Designing an antibody Fv against a Clostridium DUF6673 protein

The target is a DUF6673 domain-containing protein from Clostridium: MGFRFAERNIINIEIENNTFKVQYNQELLSNITAISVKAQEVSKTLKDNDAESINNACKVVYEGIDTVLGTCSSKKIFEGRDQDIMESIDVLMYIFDEINKFKNKKLSEMKNRVPQNREQKRNKQFKHNK

The starting heavy and light chains, each numbered sequentially: VH: EVQLVQSGAEVKKPGESLKISCKGSGYPFFLSPIGWVRQMPGKGLEWMGIIFLFLSVTRYSPSFQGQVTISADKSITTAYLQWSSLKASDTAMYYCARGSYSRGLDYWGQGTLVTVSS VL: DIVMTQTPLSSPVTLGQPASISCRSSQSLVRSNGRNALSWLQQRPGQPPRLLIYDASKRASGVPDRFSGSGAGTDFTLKISRVEAEDVGVYYCMQSLQFPYTFGGGTKVEIK

Backbone model:
């Protein structure tokens, strides 16, 4: 019976009948930034009547989903469905919104925490300086 | 934090053109569609249309088709609502809102009041 | 177009008492994934609309738990378990199943 850290910072993201567990950490935040940059670059060359550019954009979005949720996640989510860039973007956006929801809940819990002693002001200052 | 910041209030005369803006920040702006909603003085909400920024695809409410133009400039993360010839009946508050497949219109701009009078 | 009918038009309530708002759609709002494409918006006086509830029953981030949504298909309800002064405003239901998106006519909640 030793010391054990509680399992923490796990985001459960539900899409269709799938649940994906995502570790909220610095790697996740870095991946979100990289995905956003790559998606923005792809959107600059996207043309609505060019099947090759649409297919390339879908590939970028699927890769973004897999980077956040784990390998083969986009295949699991879109199993049995035709490729649809609008649907794919909506899923990726939903994933980002769920991560932001977790982040905001975590920040809200930190702000609402009431220390037992005089350190409350210092705790708020420490949070702002990080 | 997701923010949509709209251009300032406008006072115009019938027949004039107008282009109002909606600048998004705090999220990958180009991934989310942007919708426009009209609220006439003392009235409810009316959906005008939506632009899918990633695909540059626009959908209009039948009531607004041909009456306004929805567009965007991805390089400055800004969507636009435009009239070529304003009417007094265009006097209203105009909101932009971020679209979401699961959430509908989940984040809203502060609104742009447009007043059209002789 | 999907017609959204909202009742009542006005709901004056005593502070701390519950409020209940009904929304009915002219056709089912159920998506292929079983979720309902129905959201509730709050518009406080002089402010833009704010998302409260999506998927008929899920609270948006930062929305107090005194707000709850229920219903499915064509009949939906928003409840405020204990109305507070800050809850004054107009509430709208909205369907996002298909274009054009459409809103209910609004329900004004006020303290009597």
């Amino acid at each position: 019976m030793g010391f054990r850290f509680a399992e923490r910072n796990i985001i459960n993201i539900e899409i269709e009948n799938n649940t994906f567990k995502v570790q909220y950490n610095q790697e996740l935040l870095s991946n979100i930034t990289a995905i956003s940059v790559k998606a923005q670059e792809v959107s600059k060359t996207l043309k609505d009547n060019d099947a090759e550019s649409i297919n390339n954009a879908c590939k970028v979005v699927y890769e973004g989903i897999d980077t956040v949720l784990g390998t083969c996640s986009s295949k699991k989510i879109f199993e049995g469905r035709d490729q649809d860039i609008m649907e794919s973007i909506d899923v990726l956006m939903y994933i980002f919104d769920e991560i932001n929801k977790f982040k905001n809940k975590k920040l809200s819990e930190m702000k609402n925490r009431v220390p037992q002693n005089r350190e409350q002001k210092r705790n708020k200052q420490f949070k702002h300086n990080k | 934090e997701v923010q949509l910041v709209q251009s300032g209030a406008e006072v115009k005369k019938p027949g004039e053109s107008l282009k109002i803006s909606c600048k998004g920040s705090g999220y990958p702006f180009f991934l989310s569609p942007i919708g426009w909603v009209r609220q006439m003085p003392g009235k409810g909400l009316e959906w005008m249309g939506i632009i899918f920024l990633f695909l540059s695809v626009t959908r209009y409410s039948p009531s607004f088709q041909g009456q306004v133009t929805i567009s965007a400039d991805k390089s400055i993360t800004t969507a636009y609502l435009q009239w070529s010839s304003l009417k007094a009946s265009d006097t209203a508050m105009y909101y932009c809102a971020r679209g979401s497949y699961s959430r509908g219109l989940d984040y809203w701009g502060q609104g742009t009041l447009v007043t059209v009078s002789s | 177009d999907i017609v959204m009918t909202q009742t009542p038009l006005s709901s004056p309530v005593t502070l701390g008492q519950p409020a209940s708002i009904s929304c009915r759609s002219s056709q089912s709002l159920v998506r292929s994934n079983g979720r309902n494409a129905l959201s509730w918006l709050q518009q406080r006086p002089g402010q833009p609309p704010r998302l409260l509830i999506y998927d008929a029953s899920k609270r948006a981030s930062g929305v107090p738990d005194r707000f709850s949504g229920s219903g499915a298909g064509t009949d939906f309800t928003l409840k405020i378990s204990r109305v507070e002064a800050e809850d004054v405003g107009v509430y709208y239901c909205m369907q996002s199943l298909q274009f054009p998106y459409t809103f209910g006519g609004g329900t004004k909640v006020e303290i009597k």

All structures and binding outcomes here come from computation, not experiment.

1. Q: Heavy Leu31 rests against target Ile89 and Phe96. Would changing leucine 31 to phenylalanine make the binder better?
A: Probably not; predicted binding looks unchanged. The ring keeps target Phe96 and trades Ile89 for Ala39 and Leu92, apparently an even exchange. The start remains the working design.

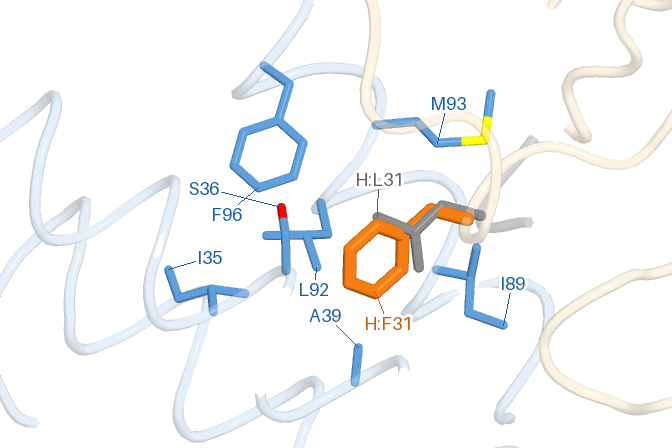
Heavy leucine 31 (gray) to phenylalanine (orange), with target Ala39, Ile89, Leu92 and Phe96 (blue). Here and below, any dashes link polar atoms that lie close in one sampled model; some don't hold up in repeat predictions, and the text doesn't count them.

2. Q: Heavy Pro33 has no lasting target contact. Is the proline 33 to valine variant a stronger binder?
A: No, it is predicted to bind about as well and is dropped. Valine makes no lasting contact either, which likely explains why.

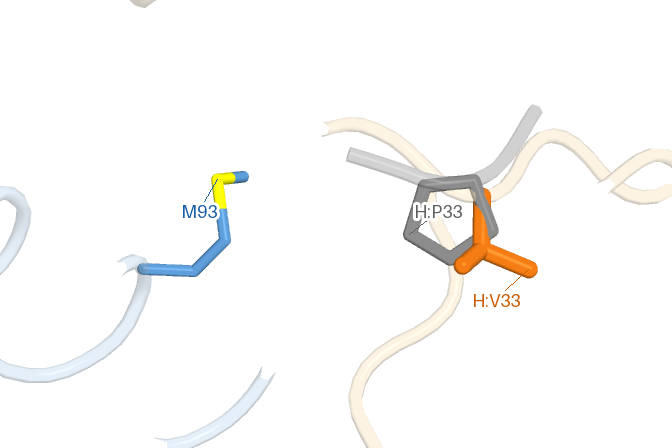
Heavy proline 33 to valine, with target Met93.

3. Q: Heavy Phe54 and Leu55 cover a greasy target patch around Leu46, while heavy Ser100 grazes target Asp90 and heavy Tyr101 packs against it. Do phenylalanine 54 to leucine, leucine 55 to lysine, serine 100 to arginine and tyrosine 101 to phenylalanine help, hinder, or neither?
A: Neither, by prediction, so none is kept. New salt bridges to target Asp48, Asp90 and Asp97 may offset reduced packing.

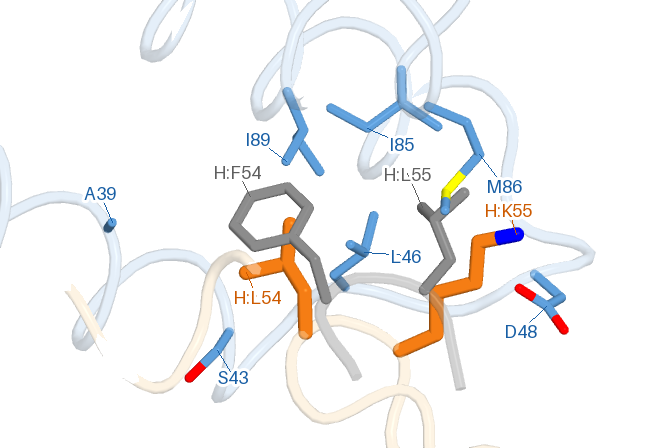
Heavy phenylalanine 54 to leucine and leucine 55 to lysine, with target Leu46, Asp48 and Ile89.

4. Q: Heavy Ser100 only brushes target Asp90. Could serine 100 to tyrosine give a tighter hold?
A: Yes, a far tighter predicted hold, and this becomes the working design. Tyrosine lies against target Asp90, Met93 and Tyr94 and hydrogen-bonds to Asp97. A ring with a polar tip seems to suit this partly greasy, partly acidic helix face.

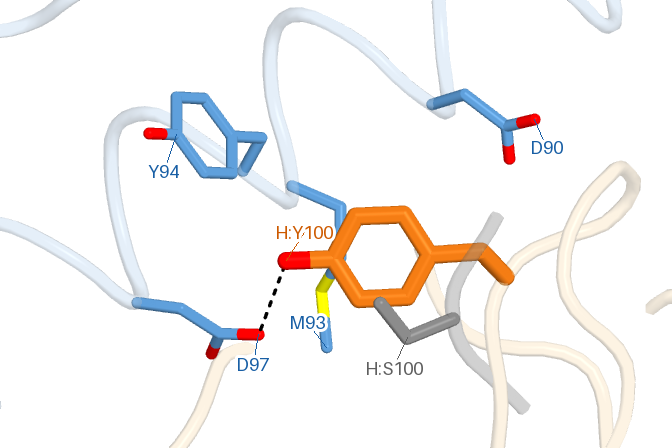
Heavy serine 100 to tyrosine, with target Asp90, Met93, Tyr94 and Asp97.

5. Q: Heavy Ser32 touches target Met93, and heavy Tyr101 meets target Met86 and Asp90. Would serine 32 to tyrosine plus tyrosine 101 to phenylalanine improve the binder?
A: Probably not; it looks far worse and is discarded. Heavy Phe101 keeps both partners, and heavy Tyr32 adds hydrogen bonds to target Met93 and Asp97, so the contacts do not explain the loss.

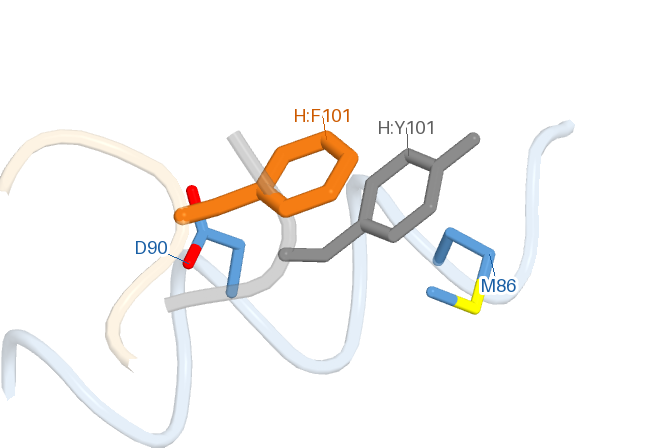
Heavy tyrosine 101 to phenylalanine, with target Met86 and Asp90.

6. Q: Heavy Pro28, Val57 and Ser102 contact target Phe96, Asp48 and Asp90 respectively, and heavy Tyr100 bonds to target Asp97. Do proline 28 to valine, valine 57 to tyrosine, tyrosine 100 to leucine and serine 102 to lysine make a stronger binder?
A: No, predicted binding is weaker, and the working design stands. Heavy positions 100 and 102 lose their hydrogen bonds, perhaps outweighing a new salt bridge from heavy Arg103 to target Asp90.

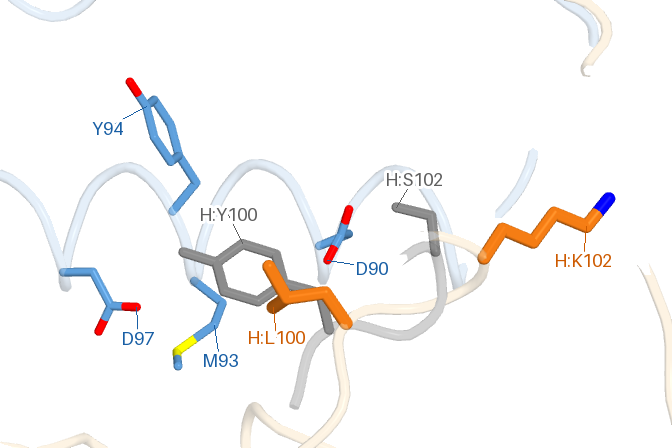
Heavy tyrosine 100 to leucine and serine 102 to lysine, with target Asp90 and Asp97.

7. Q: Heavy Ser32 sits against target Met93, and light Ser61 skims target Lys101. What is the verdict on heavy serine 32 to proline with light serine 61 to tryptophan?
A: A predicted help, and both are kept. Proline retains the methionine contact and may stiffen its loop, while tryptophan gives the lysine a broad surface to rest on. Either could be responsible.

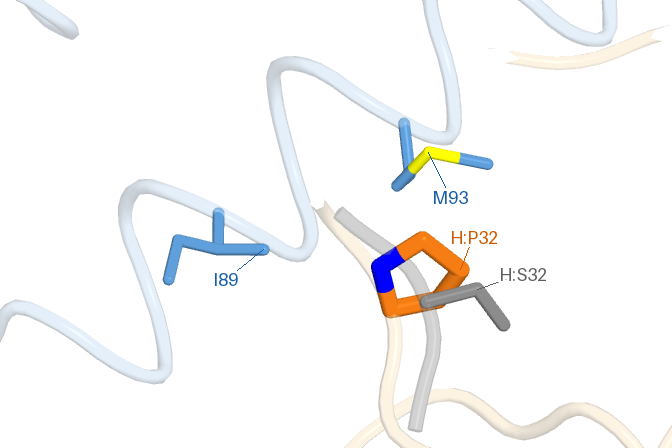
Heavy serine 32 to proline, with target Ile89 and Met93.

8. Q: Heavy Phe52, Leu55 and Tyr101 all touch target Met86, and heavy Arg103 touches target Tyr94. Could phenylalanine 52 to isoleucine, leucine 55 to lysine, tyrosine 101 to phenylalanine and arginine 103 to tryptophan tighten the hold?
A: Yes, the modelled hold is tighter, and all four join the working design. Those contacts persist, and heavy Lys55 adds a salt bridge to target Asp48 while still lying along Leu46. Pairing charge with packing may help, though no substitution is tested alone.

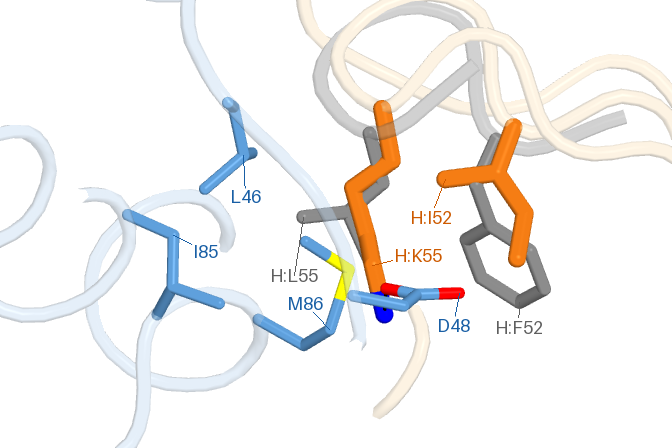
Heavy leucine 55 to lysine and phenylalanine 52 to isoleucine, with target Leu46, Asp48 and Met86.

9. Q: Heavy Leu31, Ile52, Phe54 and Phe101 cover nonpolar target residues including Met86, Ile89 and Phe96. Would leucine 31 to phenylalanine, isoleucine 52 to aspartate, phenylalanine 54 to valine and phenylalanine 101 to arginine make the binder better?
A: Probably not; it looks far worse and is dropped. No reliable bound structure emerges. Putting charges beside target Met86 while shrinking heavy residue 54 plausibly spoils the hydrophobic fit.

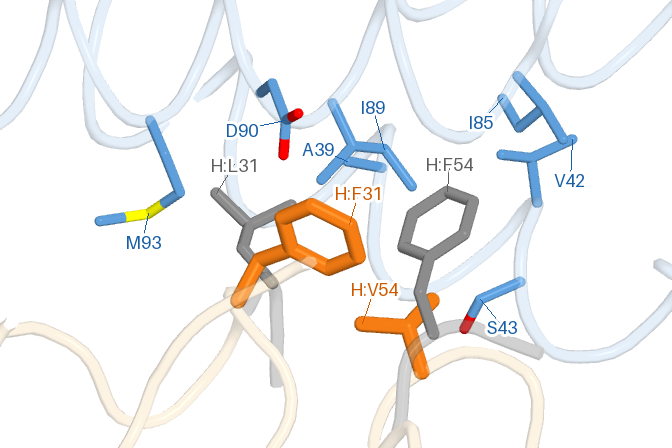
Heavy phenylalanine 54 to valine and leucine 31 to phenylalanine, overlaid on the earlier pose, with target Ala39, Ile85 and Ile89.

10. Q: Heavy Phe30 touches target Ala39 and Gln40, heavy Phe54 and Phe101 cover the greasy patch, and light Asn33 grazes target Arg81. Is binding stronger with heavy phenylalanine 30 to histidine, phenylalanine 54 to tyrosine and phenylalanine 101 to methionine, plus light asparagine 33 to glycine?
A: No, it is predicted to be far weaker, so none is kept. Heavy His30 hydrogen-bonds to target Ser43, but heavy Tyr54 loses target Ala39 and Ser43, and heavy Met101 loses target Met86 and its backbone bond to Asp90. Disrupted packing is a likely cause.

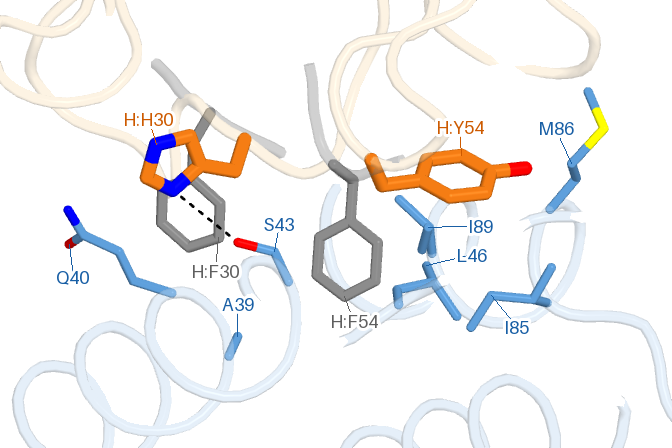
Heavy phenylalanine 54 to tyrosine and phenylalanine 30 to histidine, with target Ala39, Gln40 and Ser43.

11. Q: Heavy Phe54 nestles among target Ala39, Ser43, Leu46, Ile85 and Ile89. Is phenylalanine 54 to serine a help, a hindrance, or neither?
A: A large predicted hindrance, so phenylalanine stays. The variant cannot be placed with confidence, probably because small, polar serine leaves this mostly hydrophobic pocket unfilled.

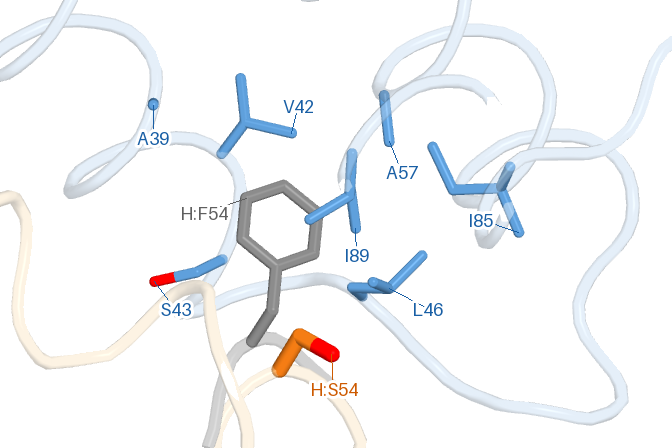
Heavy phenylalanine 54 to serine, with target Leu46, Ile85 and Ile89.

12. Q: Heavy Pro28, Pro32 and Arg98 meet target Phe96, Met93 and Asp97 respectively, and light Asn33 brushes target Arg81. Could heavy proline 28 to glutamine, proline 32 to tyrosine and arginine 98 to tryptophan, plus light asparagine 33 to aspartate, tighten the hold?
A: No, the predicted hold is far looser, and the variant is discarded. Its placement is uncertain, but losing the arginine's salt bridge or crowding heavy position 32 could contribute.

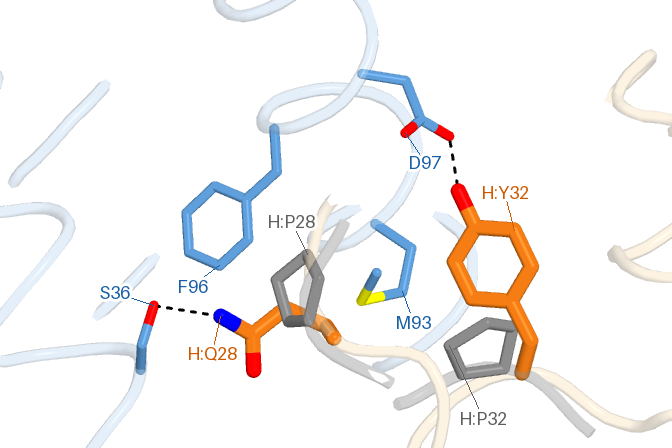
Heavy proline 28 to glutamine and proline 32 to tyrosine, with target Met93 and Phe96.

13. Q: Heavy Tyr100 contacts target Asp90, Met93, Tyr94 and Asp97. Would reverting tyrosine 100 to serine improve the binder?
A: Probably not; it looks unchanged, and tyrosine stays. The binder shifts, with serine hydrogen-bonding to target Asp90 and heavy Trp103 settling against that same residue. The substitutions kept since variant 4 may make the tyrosine dispensable.

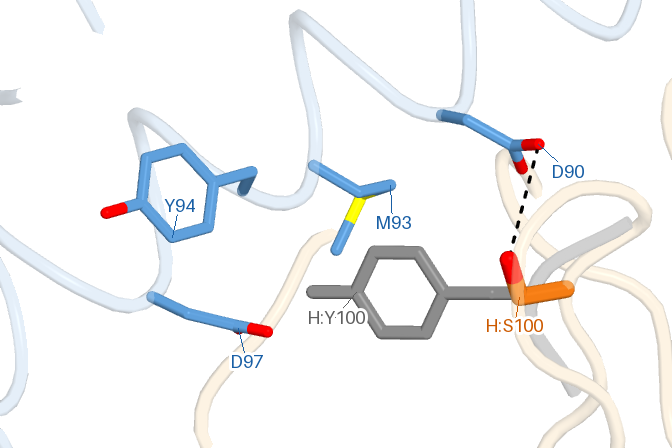
Heavy tyrosine 100 to serine, with target Asp90, Met93, Tyr94 and Asp97.

14. Q: Heavy Pro28 touches target Phe96, heavy Pro32 and Tyr100 share target Met93, and heavy Gly99 has no stable partner. Do proline 28 to phenylalanine, proline 32 to isoleucine, glycine 99 to phenylalanine and tyrosine 100 to serine make a stronger binder?
A: No, predicted binding is far weaker, and none is kept. Heavy Phe28 gains contacts, heavy Phe99 finds no partner, and the serine alone is tolerated. The contacts leave this unexplained, though replacing glycine and prolines may distort the loops.

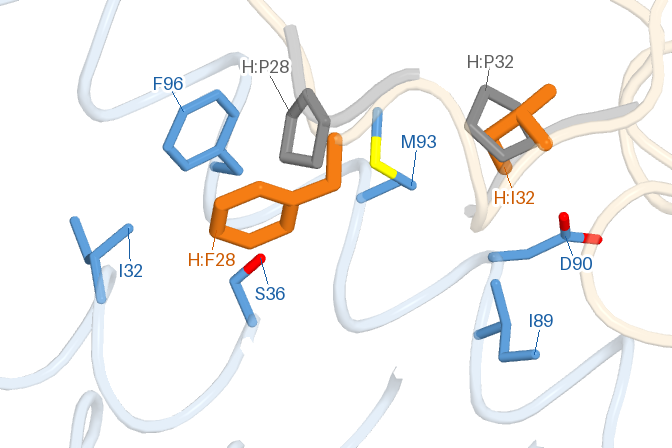
Heavy proline 28 to phenylalanine and proline 32 to isoleucine, with target Ser36, Met93 and Phe96.

The best design is variant 8, predicted to bind far better than the start: VH: EVQLVQSGAEVKKPGESLKISCKGSGYPFFLPPIGWVRQMPGKGLEWMGIIILFKSVTRYSPSFQGQVTISADKSITTAYLQWSSLKASDTAMYYCARGYFSWGLDYWGQGTLVTVSS VL: DIVMTQTPLSSPVTLGQPASISCRSSQSLVRSNGRNALSWLQQRPGQPPRLLIYDASKRAWGVPDRFSGSGAGTDFTLKISRVEAEDVGVYYCMQSLQFPYTFGGGTKVEIK

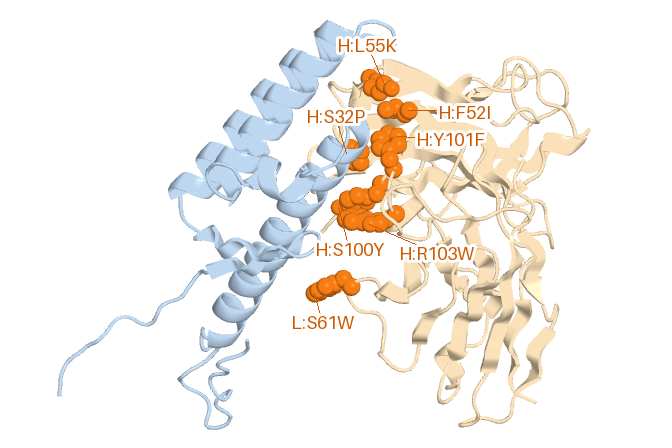
The final complex, with the target pale blue, the binder pale orange and substituted side chains as orange spheres.

The predictions favor hydrophobic cover for the target's helices: heavy Phe54 among target Leu46, Ile85 and Ile89, heavy Phe30 on target Ala39, heavy Ile52 and Phe101 on target Met86, and heavy Pro28, Leu31 and Pro32 around target Met93 and Phe96. Heavy Trp103 and light Trp61, each gained alongside other substitutions, cover target Tyr94 and Lys101.

They also favor partners for the target's acids: heavy Lys55 for Asp48, heavy Ser102 for Asp90, and heavy Arg98 and Tyr100 for Asp97. That tyrosine brings a large predicted gain at first but matters little in the final setting.

Above all, avoid a small polar residue at heavy position 54. Combined variants also caution against charges at heavy positions 52 and 101 and bulky rings at heavy positions 32, 98 and 99.